Tuning an antibody against a bacterial response regulator

The target, a response regulator from Oligoflexus sp., possibly just one domain of it: MGRILAVDDSEVILAELQTILKKDGHEVFVAPNGAAGVAMAQQVAPLDVIITDFNMPEMNGVELTQAIKKDSRFSQTSIVMLTTENSTELRKQGLDAGVRVWIVKPVHGESLCKVIGKLLKPKAA

The starting antibody, heavy and light variable domains: VH: QVQLVQSGAEVKKPGSSVKVSCKASGYTSIFRYIHWVRQAPGQGLEWIGYIQLDWGYVEYNQNFKDKATITADESTNTAYMELSSLRSEDTAFYFCARSDDGFGYWGQGTTVTVSS VL: DIQLTQSPSSLSASVGDRVTMSCKSSQSLLTSYLNRNYLAWYQQKPGKAPKLLIYWADKLESGVPSRFSGSGSGTDFTLTISSLQPEDIATYYCHQRRGGHTFGGGTKLEIK

This is the structural model for those sequences.
Amino acid sequence: MGRILAVDDSEVILAELQTILKKDGHEVFVAPNGAAGVAMAQQVAPLDVIITDFNMPEMNGVELTQAIKKDSRFSQTSIVMLTTENSTELRKQGLDAGVRVWIVKPVHGESLCKVIGKLLKPKAA
Amino acid sequence: QVQLVQSGAEVKKPGSSVKVSCKASGYTSIFRYIHWVRQAPGQGLEWIGYIQLDWGYVEYNQNFKDKATITADESTNTAYMELSSLRSEDTAFYFCARSDDGFGYWGQGTTVTVSS
Amino acid sequence: DIQLTQSPSSLSASVGDRVTMSCKSSQSLLTSYLNRNYLAWYQQKPGKAPKLLIYWADKLESGVPSRFSGSGSGTDFTLTISSLQPEDIATYYCHQRRGGHTFGGGTKLEIK
Repeated sequence: MGRILAVDDSEVILAELQTILKKDGHEVFVAPNGAAGVAMAQQVAPLDVIITDFNMPEMNGVELTQAIKKDSRFSQTSIVMLTTENSTELRKQGLDAGVRVWIVKPVHGESLCKVIGKLLKPKAA
Repeated sequence: QVQLVQSGAEVKKPGSSVKVSCKASGYTSIFRYIHWVRQAPGQGLEWIGYIQLDWGYVEYNQNFKDKATITADESTNTAYMELSSLRSEDTAFYFCARSDDGFGYWGQGTTVTVSS
Repeated sequence: DIQLTQSPSSLSASVGDRVTMSCKSSQSLLTSYLNRNYLAWYQQKPGKAPKLLIYWADKLESGVPSRFSGSGSGTDFTLTISSLQPEDIATYYCHQRRGGHTFGGGTKLEIK
């Protein structure tokens, strides 16, 4: 069971992610853009995972990741990029900002849930 | 140097299964992706699916989701593809490939022959 | 699903000729953020794995001869060999990675 925030400017994608992740037993929060994502994260902390789109107006998914990772409350929060973008240039920007997983749309729900489960299992330091 | 080495040729009877391996040496890039591609004799290329080695995320071509199961052992940088309920039409070359901004590195191919 | 249609299915030309072949996509392969087309071209010789020639529709892969070039955007793409060489005998495939993965049916190139 994890606390998960999904950020995407598509209402259809947010609804799909809620269905998939709630069925897998997670508490799910949603936001329609990067700024709302940051605000929601602050409101509902702590979070285990943030799933974010890349292509969002004003604050893209990498910028969202950077904003989240400046806040020590989210130092252990795993960032998952879920996007149509699949270039090595953008994947490197994501990695440098703190993205741990890069998934290219369309999403496969069973595979996403397996990845989430793996991210929720902390490794001993 | 990146190198993808696949397991050897297989001859199988209809109804059986086969598991093909693809070991990716020197693949130290960010977000490691291994794809599987089929080529029936005299035919074109068909994408089967991929696995992200680091986290085990798998995506399938809809035409293969009931035929193929893709797995990985991230500790050995090895992807596997299992084909179930083999039929003669599954006779093909099976390639693995590394995905960056294109499929720049390919395995040597594995021939799977299904004959009664 | 994004379909790719290659034409012609086979092509015969002489050494030194300029050769072109087409790949048409059922949907645009252009992304708005990076302004790039997720289209690649491969050369495949019999019994061998495909070899990447072109990615992003027009970028030449390292080590590929400069006589190969790619062009086009959106739904219509072209692979060009400016001066055909004997070693260019192969089947050529286009490949999209904009949504899922699809290969074209191939263009078989032969020397007269």

The site runs from the target's loop around Glu85, through the helix bearing Arg91 and the strand around Trp102, to the helix bearing Val115, with Phe54 and Asn55 alongside. Antibody residues are labelled heavy or light and numbered sequentially along each chain; unlabelled residues are the target's. All structures and outcomes here come from computer prediction, and nothing was measured.

The first mutant combines heavy Val58 to Gln with heavy Asp101 to Ile, and predicted binding is far weaker than for the starting design, our current lead. No reliable pose emerges. Heavy Asp101 hydrogen bonds to Thr88, which an isoleucine side chain cannot do, while heavy Val58 holds Ser111 through its backbone. Either mutation could be responsible.

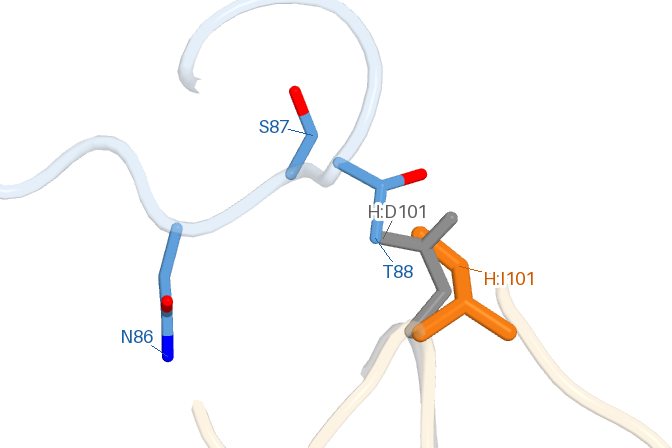
Heavy Asp101 to Ile, overlaid on the earlier pose near Asn86, Ser87 and Thr88, with the old side chain gray, the new one orange and target residues blue. The close-ups each come from a single predicted structure, whose polar contacts are dashed; only those that persist from model to model count as bonds in the text.

With heavy Ser99 to Gly and heavy Asp100 to Glu, predicted affinity falls sharply and the placement becomes uncertain. Both original residues only graze the target near Arg91, so lost contacts explain little. Glycine may loosen CDR-H3.

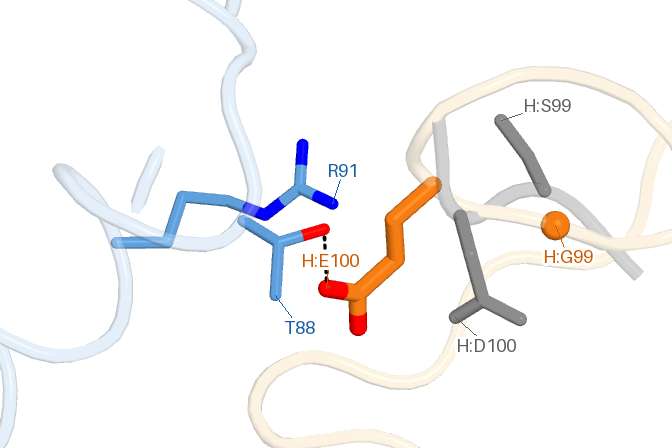
Heavy Ser99 to Gly and heavy Asp100 to Glu, beside Thr88 and Arg91.

Heavy Tyr57 to Gln plus heavy Asp101 to Trp ranks far worse, with no dependable pose. The tyrosine lies against Ile103, Leu112 and Val115, a greasy patch that probably suits glutamine poorly. Tryptophan also puts a bulky ring where aspartate bonds to Thr88.

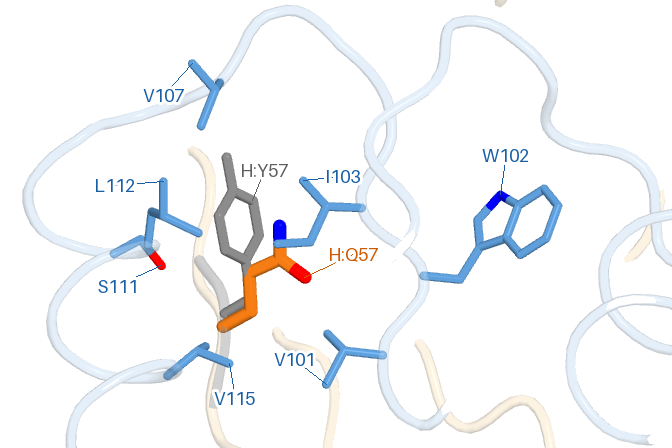
Heavy Tyr57 to Gln, overlaid on the earlier pose near Ile103, Leu112 and Val115.

Pairing heavy Trp55 to Asn with light Tyr33 to Leu makes predicted binding much weaker and leaves the complex unsettled. The tryptophan covers Val101, Val115 and Leu119, more surface than asparagine could span. The tyrosine's ring, which rests on Phe54 and Leu90, goes too.

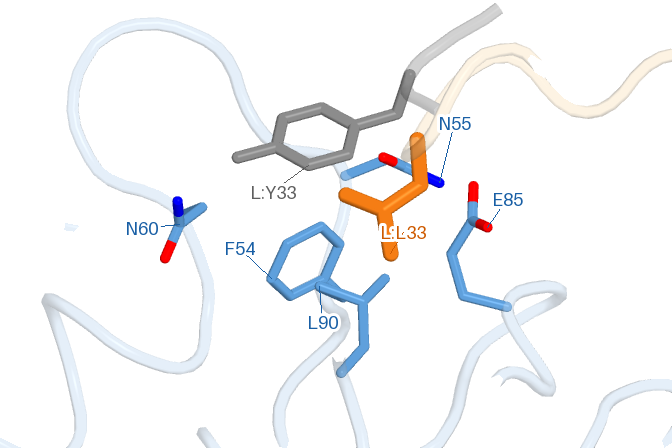
Light Tyr33 to Leu, overlaid on the earlier pose near Phe54, Glu85 and Leu90.

Light Thr31 to Lys, on its own, ranks far worse and yields no trustworthy pose. The threonine just brushes Glu85, so lysine might seem an attractive partner for that acid. Perhaps this part of CDR-L1 lacks room for a long side chain.

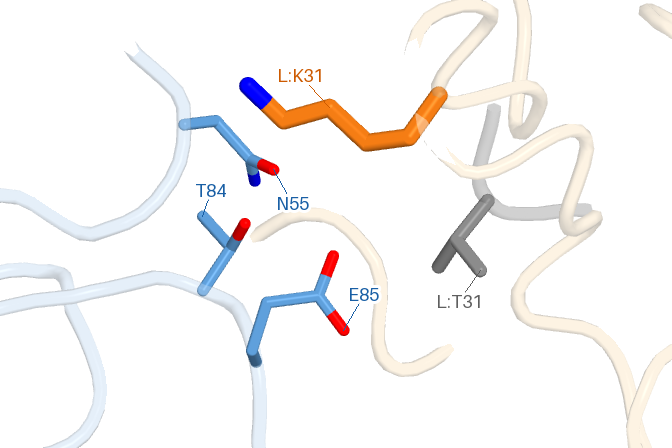
Light Thr31 to Lys, near Asn55, Thr84 and Glu85.

After heavy Asp100 to Leu and light Thr31 to Ala, predicted affinity is about unchanged. Heavy Leu100 gains a backbone hydrogen bond to Arg91, and the alanine still skims Glu85. Elsewhere, heavy Gln52 bonds to the Trp102 backbone while heavy Trp55 loses some of its hold, so gains and losses may cancel.

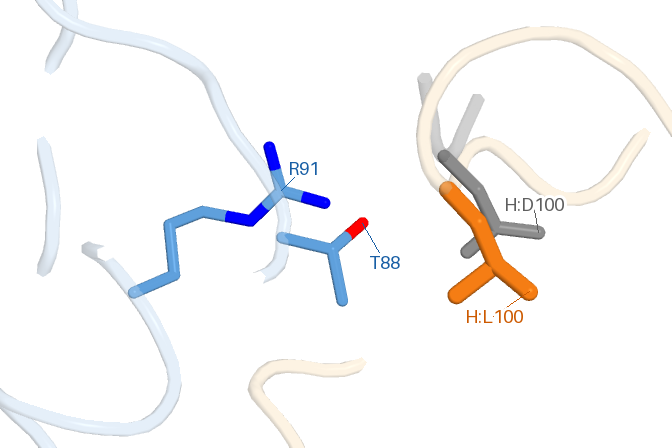
Heavy Asp100 to Leu, beside Thr88 and Arg91.

Heavy Tyr57 to Val with light Thr31 to Leu ranks worse. Valine reaches only Ile103, giving up the tyrosine's packing on Ser111, Leu112 and Val115 and its bond to the His108 backbone. Being hydrophobic is apparently not enough without reach, though the leucine, loosely against Thr84 and Glu85, may share the blame.

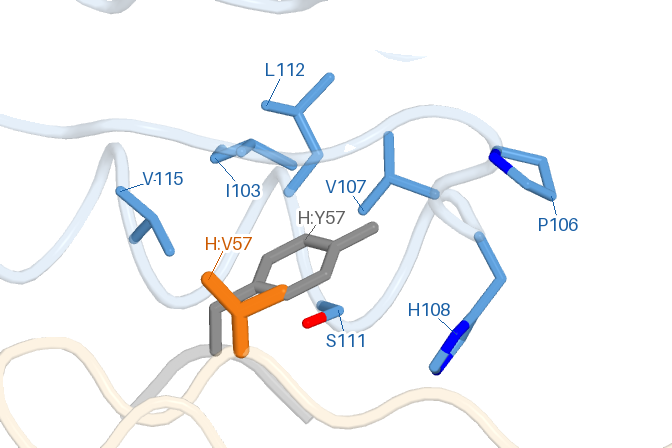
Heavy Tyr57 to Val, with Ile103, His108, Leu112 and Val115.

Next come heavy Tyr33 to Glu and light Tyr33 to Ser, and predicted binding is stronger. The heavy tyrosine packed against Arg91 and bonded to the Trp102 backbone; the glutamate forms a salt bridge with Arg91, and heavy Gln52 takes over at Trp102. The serine leaves Leu90, keeps Phe54 and adds a hydrogen bond to Glu85. Both charged target residues gain a polar partner, a plausible source of the improvement, and this mutant becomes the current lead.

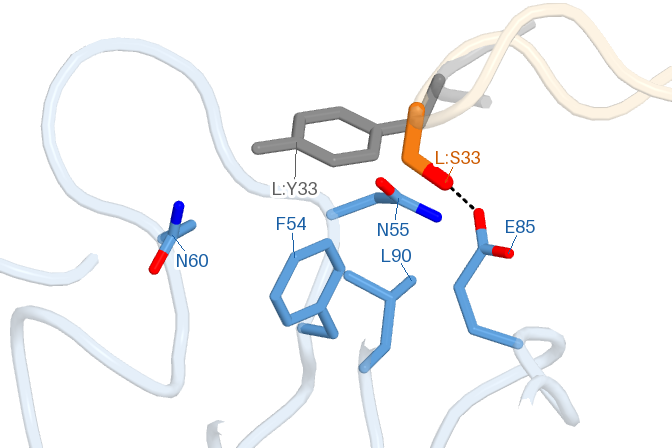
Light Tyr33 to Ser, near Phe54, Glu85 and Leu90.

Predicted affinity with light Leu34 to Pro and light Arg97 to Asn falls steeply. Proline still touches Leu90 and asparagine still bonds to Asn86, so the direct contacts say little. However, light Ser33 loses its bond to Glu85, suggesting that proline may reshape the loop.

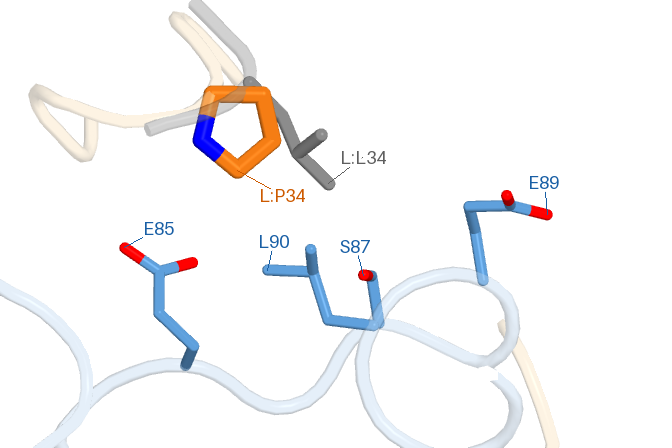
Light Leu34 to Pro, near Glu85, Glu89 and Leu90.

Heavy Tyr57 to Met together with light Arg98 to Asp ranks about level with the current lead, which stays. Methionine drops the contacts with His108 and Leu112 but spans Ile103, Val107, Ser111 and Val115, so a long nonpolar chain seems able to stand in for the ring. Light position 98 only grazes Thr84 with either charge.

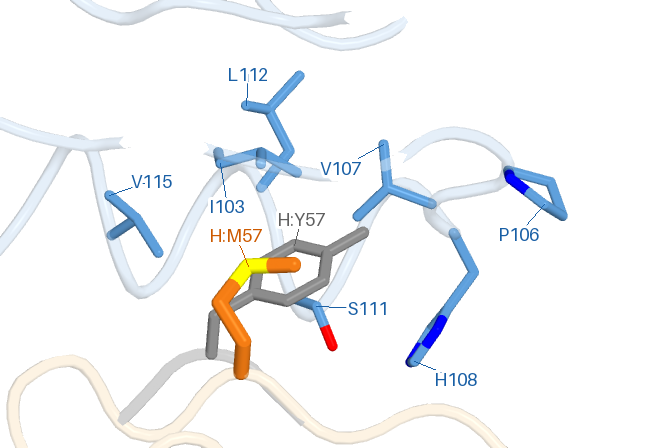
Heavy Tyr57 to Met, with Ile103, Val107, Ser111 and Val115.

Combining heavy Gly56 to Arg and heavy Asp101 to Glu leaves predicted binding far weaker. Glutamate preserves the hydrogen bonds to Thr88. The arginine, though, puts positive charge near Lys118 where glycine had no side chain, and neighbouring heavy Tyr57 slips off Leu112. Repulsion or crowding is a reasonable suspect, though untested alone.

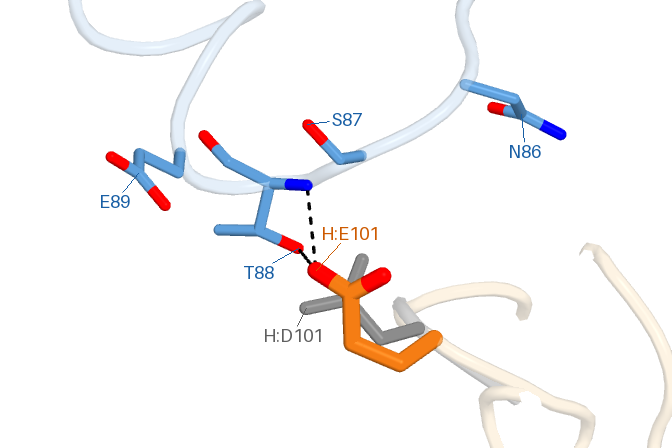
Heavy Asp101 to Glu, beside Ser87, Thr88 and Glu89.

Light Thr31 to Ser raises predicted affinity. In the current lead the threonine has come to hydrogen bond with Glu85, and serine keeps that bond. Light Ser33 now also bonds to Asn55, and light Arg98 to the Thr84 backbone. Shedding a methyl group may let the loop settle closer, consistent with the poor showing of lysine and leucine here. This mutant is the new current lead.

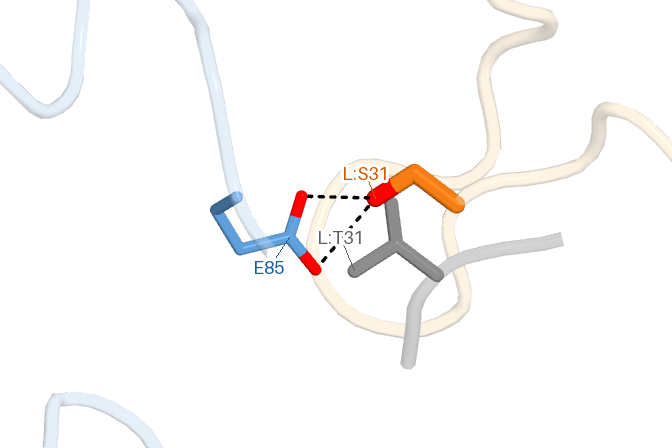
Light Thr31 to Ser, beside Glu85.

The mutant with light Ser33 to Thr and light Tyr38 to Phe ranks worse. Threonine retains the bonds to Asn55 and Glu85. Phenylalanine still rests on Asn86 but lacks the hydroxyl that bonded to Glu85 and the Asn86 backbone, which seems the likelier cost.

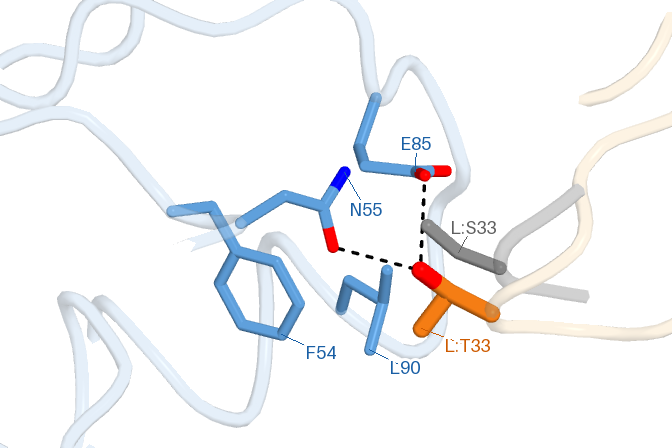
Light Ser33 to Thr, near Phe54, Asn55 and Glu85.

Heavy Phe31 to Leu and light Ser32 to Lys leave predicted binding essentially the same. The phenylalanine lies along Asn86, Ser87, Thr88 and Arg91, whereas leucine keeps only Thr88 and Arg91. The serine was at the fringe of Glu85, and lysine finds no lasting partner. Neither is carried forward.

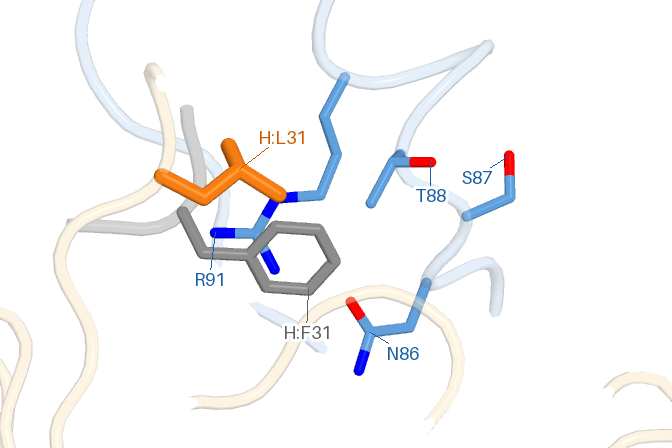
Heavy Phe31 to Leu, with Asn86, Ser87, Thr88 and Arg91.

With heavy Phe31 to Tyr and light Ser32 to Pro, predicted affinity rises. Tyrosine keeps the ring's packing and adds hydrogen bonds to the backbone of Asn86, Ser87 and Thr88, which neither phenylalanine nor leucine offered. Proline sits lightly by Asn55 and Glu85 and may stiffen its loop, so the credit cannot be divided. Both mutations enter the current lead.

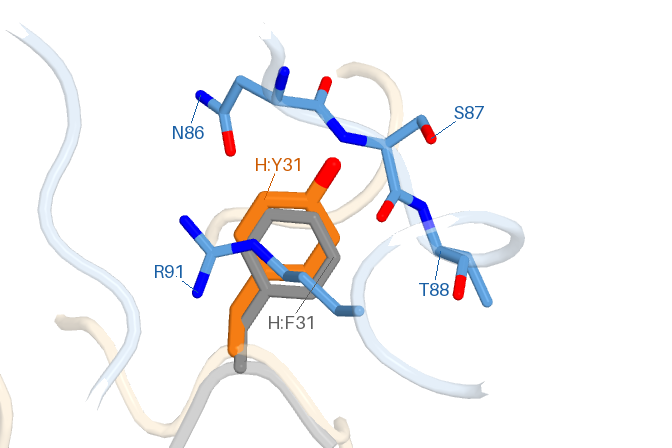
Heavy Phe31 to Tyr, with Asn86, Ser87, Thr88 and Arg91.

Heavy Glu33 to Gln plus heavy Val58 to Gln ranks much worse. Neutral glutamine loses the salt bridge to Arg91, and heavy Tyr31 shifts from Asn86 toward Leu95. Heavy Gln58 keeps the backbone bond to Ser111. The missing charge is a natural explanation, but heavy Gln58 also appeared in an earlier poorly ranked mutant.

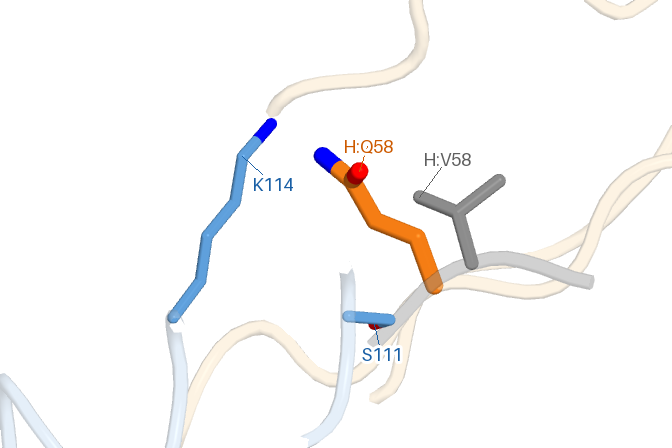
Heavy Val58 to Gln, near Ser111 and Lys114.

For heavy Trp55 to Thr, predicted binding is far weaker. Threonine touches Val101 and makes a backbone bond to Lys118, but abandons Arg100, Val115 and Leu119. Because this mutation comes alone, it is good evidence that the large ring matters, in keeping with the asparagine result.

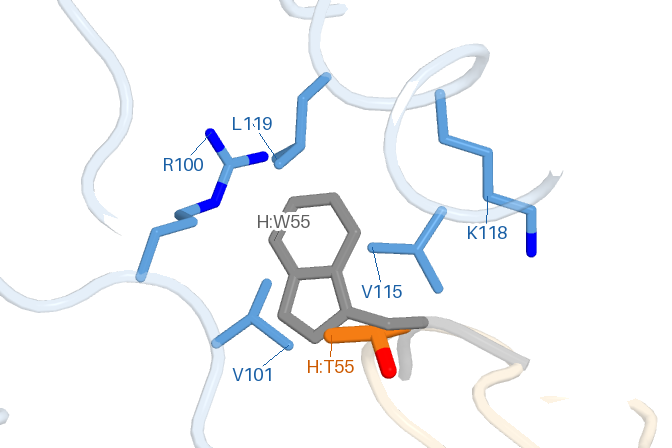
Heavy Trp55 to Thr, with Arg100, Val101, Val115, Lys118 and Leu119.

The best design therefore carries heavy Tyr31 and Glu33 with light Ser31, Pro32 and Ser33. It ranks far better than the start, and its interface is predicted with confidence.

Its sequence: VH: QVQLVQSGAEVKKPGSSVKVSCKASGYTSIYREIHWVRQAPGQGLEWIGYIQLDWGYVEYNQNFKDKATITADESTNTAYMELSSLRSEDTAFYFCARSDDGFGYWGQGTTVTVSS VL: DIQLTQSPSSLSASVGDRVTMSCKSSQSLLSPSLNRNYLAWYQQKPGKAPKLLIYWADKLESGVPSRFSGSGSGTDFTLTISSLQPEDIATYYCHQRRGGHTFGGGTKLEIK

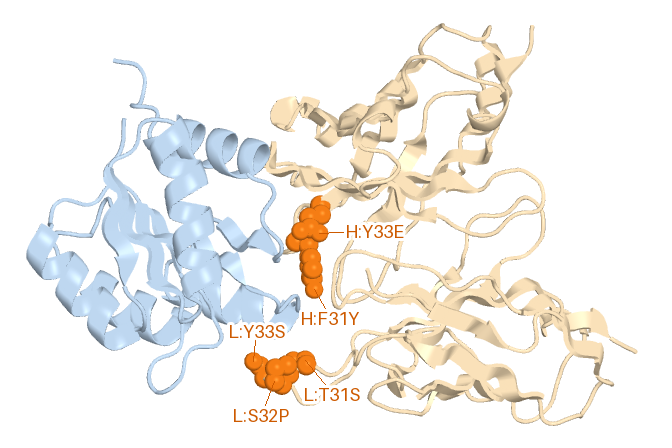
The final complex, with the target pale blue, the antibody pale orange and side chains that differ from the start as orange spheres.

For this target, the predictions favor broad cover of the hydrophobic patch: tryptophan at heavy 55 over Val101, Val115 and Leu119, and tyrosine or perhaps methionine at heavy 57 over Ile103 and Val115. Around the polar loop they favor glutamate at heavy 33 facing Arg91, aspartate at heavy 101 on Thr88, and tyrosine at heavy 31 along the Asn86 to Thr88 backbone. Glu85 appears best served by hydroxyls, from small serines at light 31 and 33 and tyrosine at light 38.

The predictions argue against shrinking heavy 55 or putting lysine at light 31. On the less certain evidence of paired mutations, they also discourage a short or polar replacement at heavy 57, arginine at heavy 56 beside Lys118, glutamine at heavy 58, hydrophobic residues at heavy 101 and proline at light 34.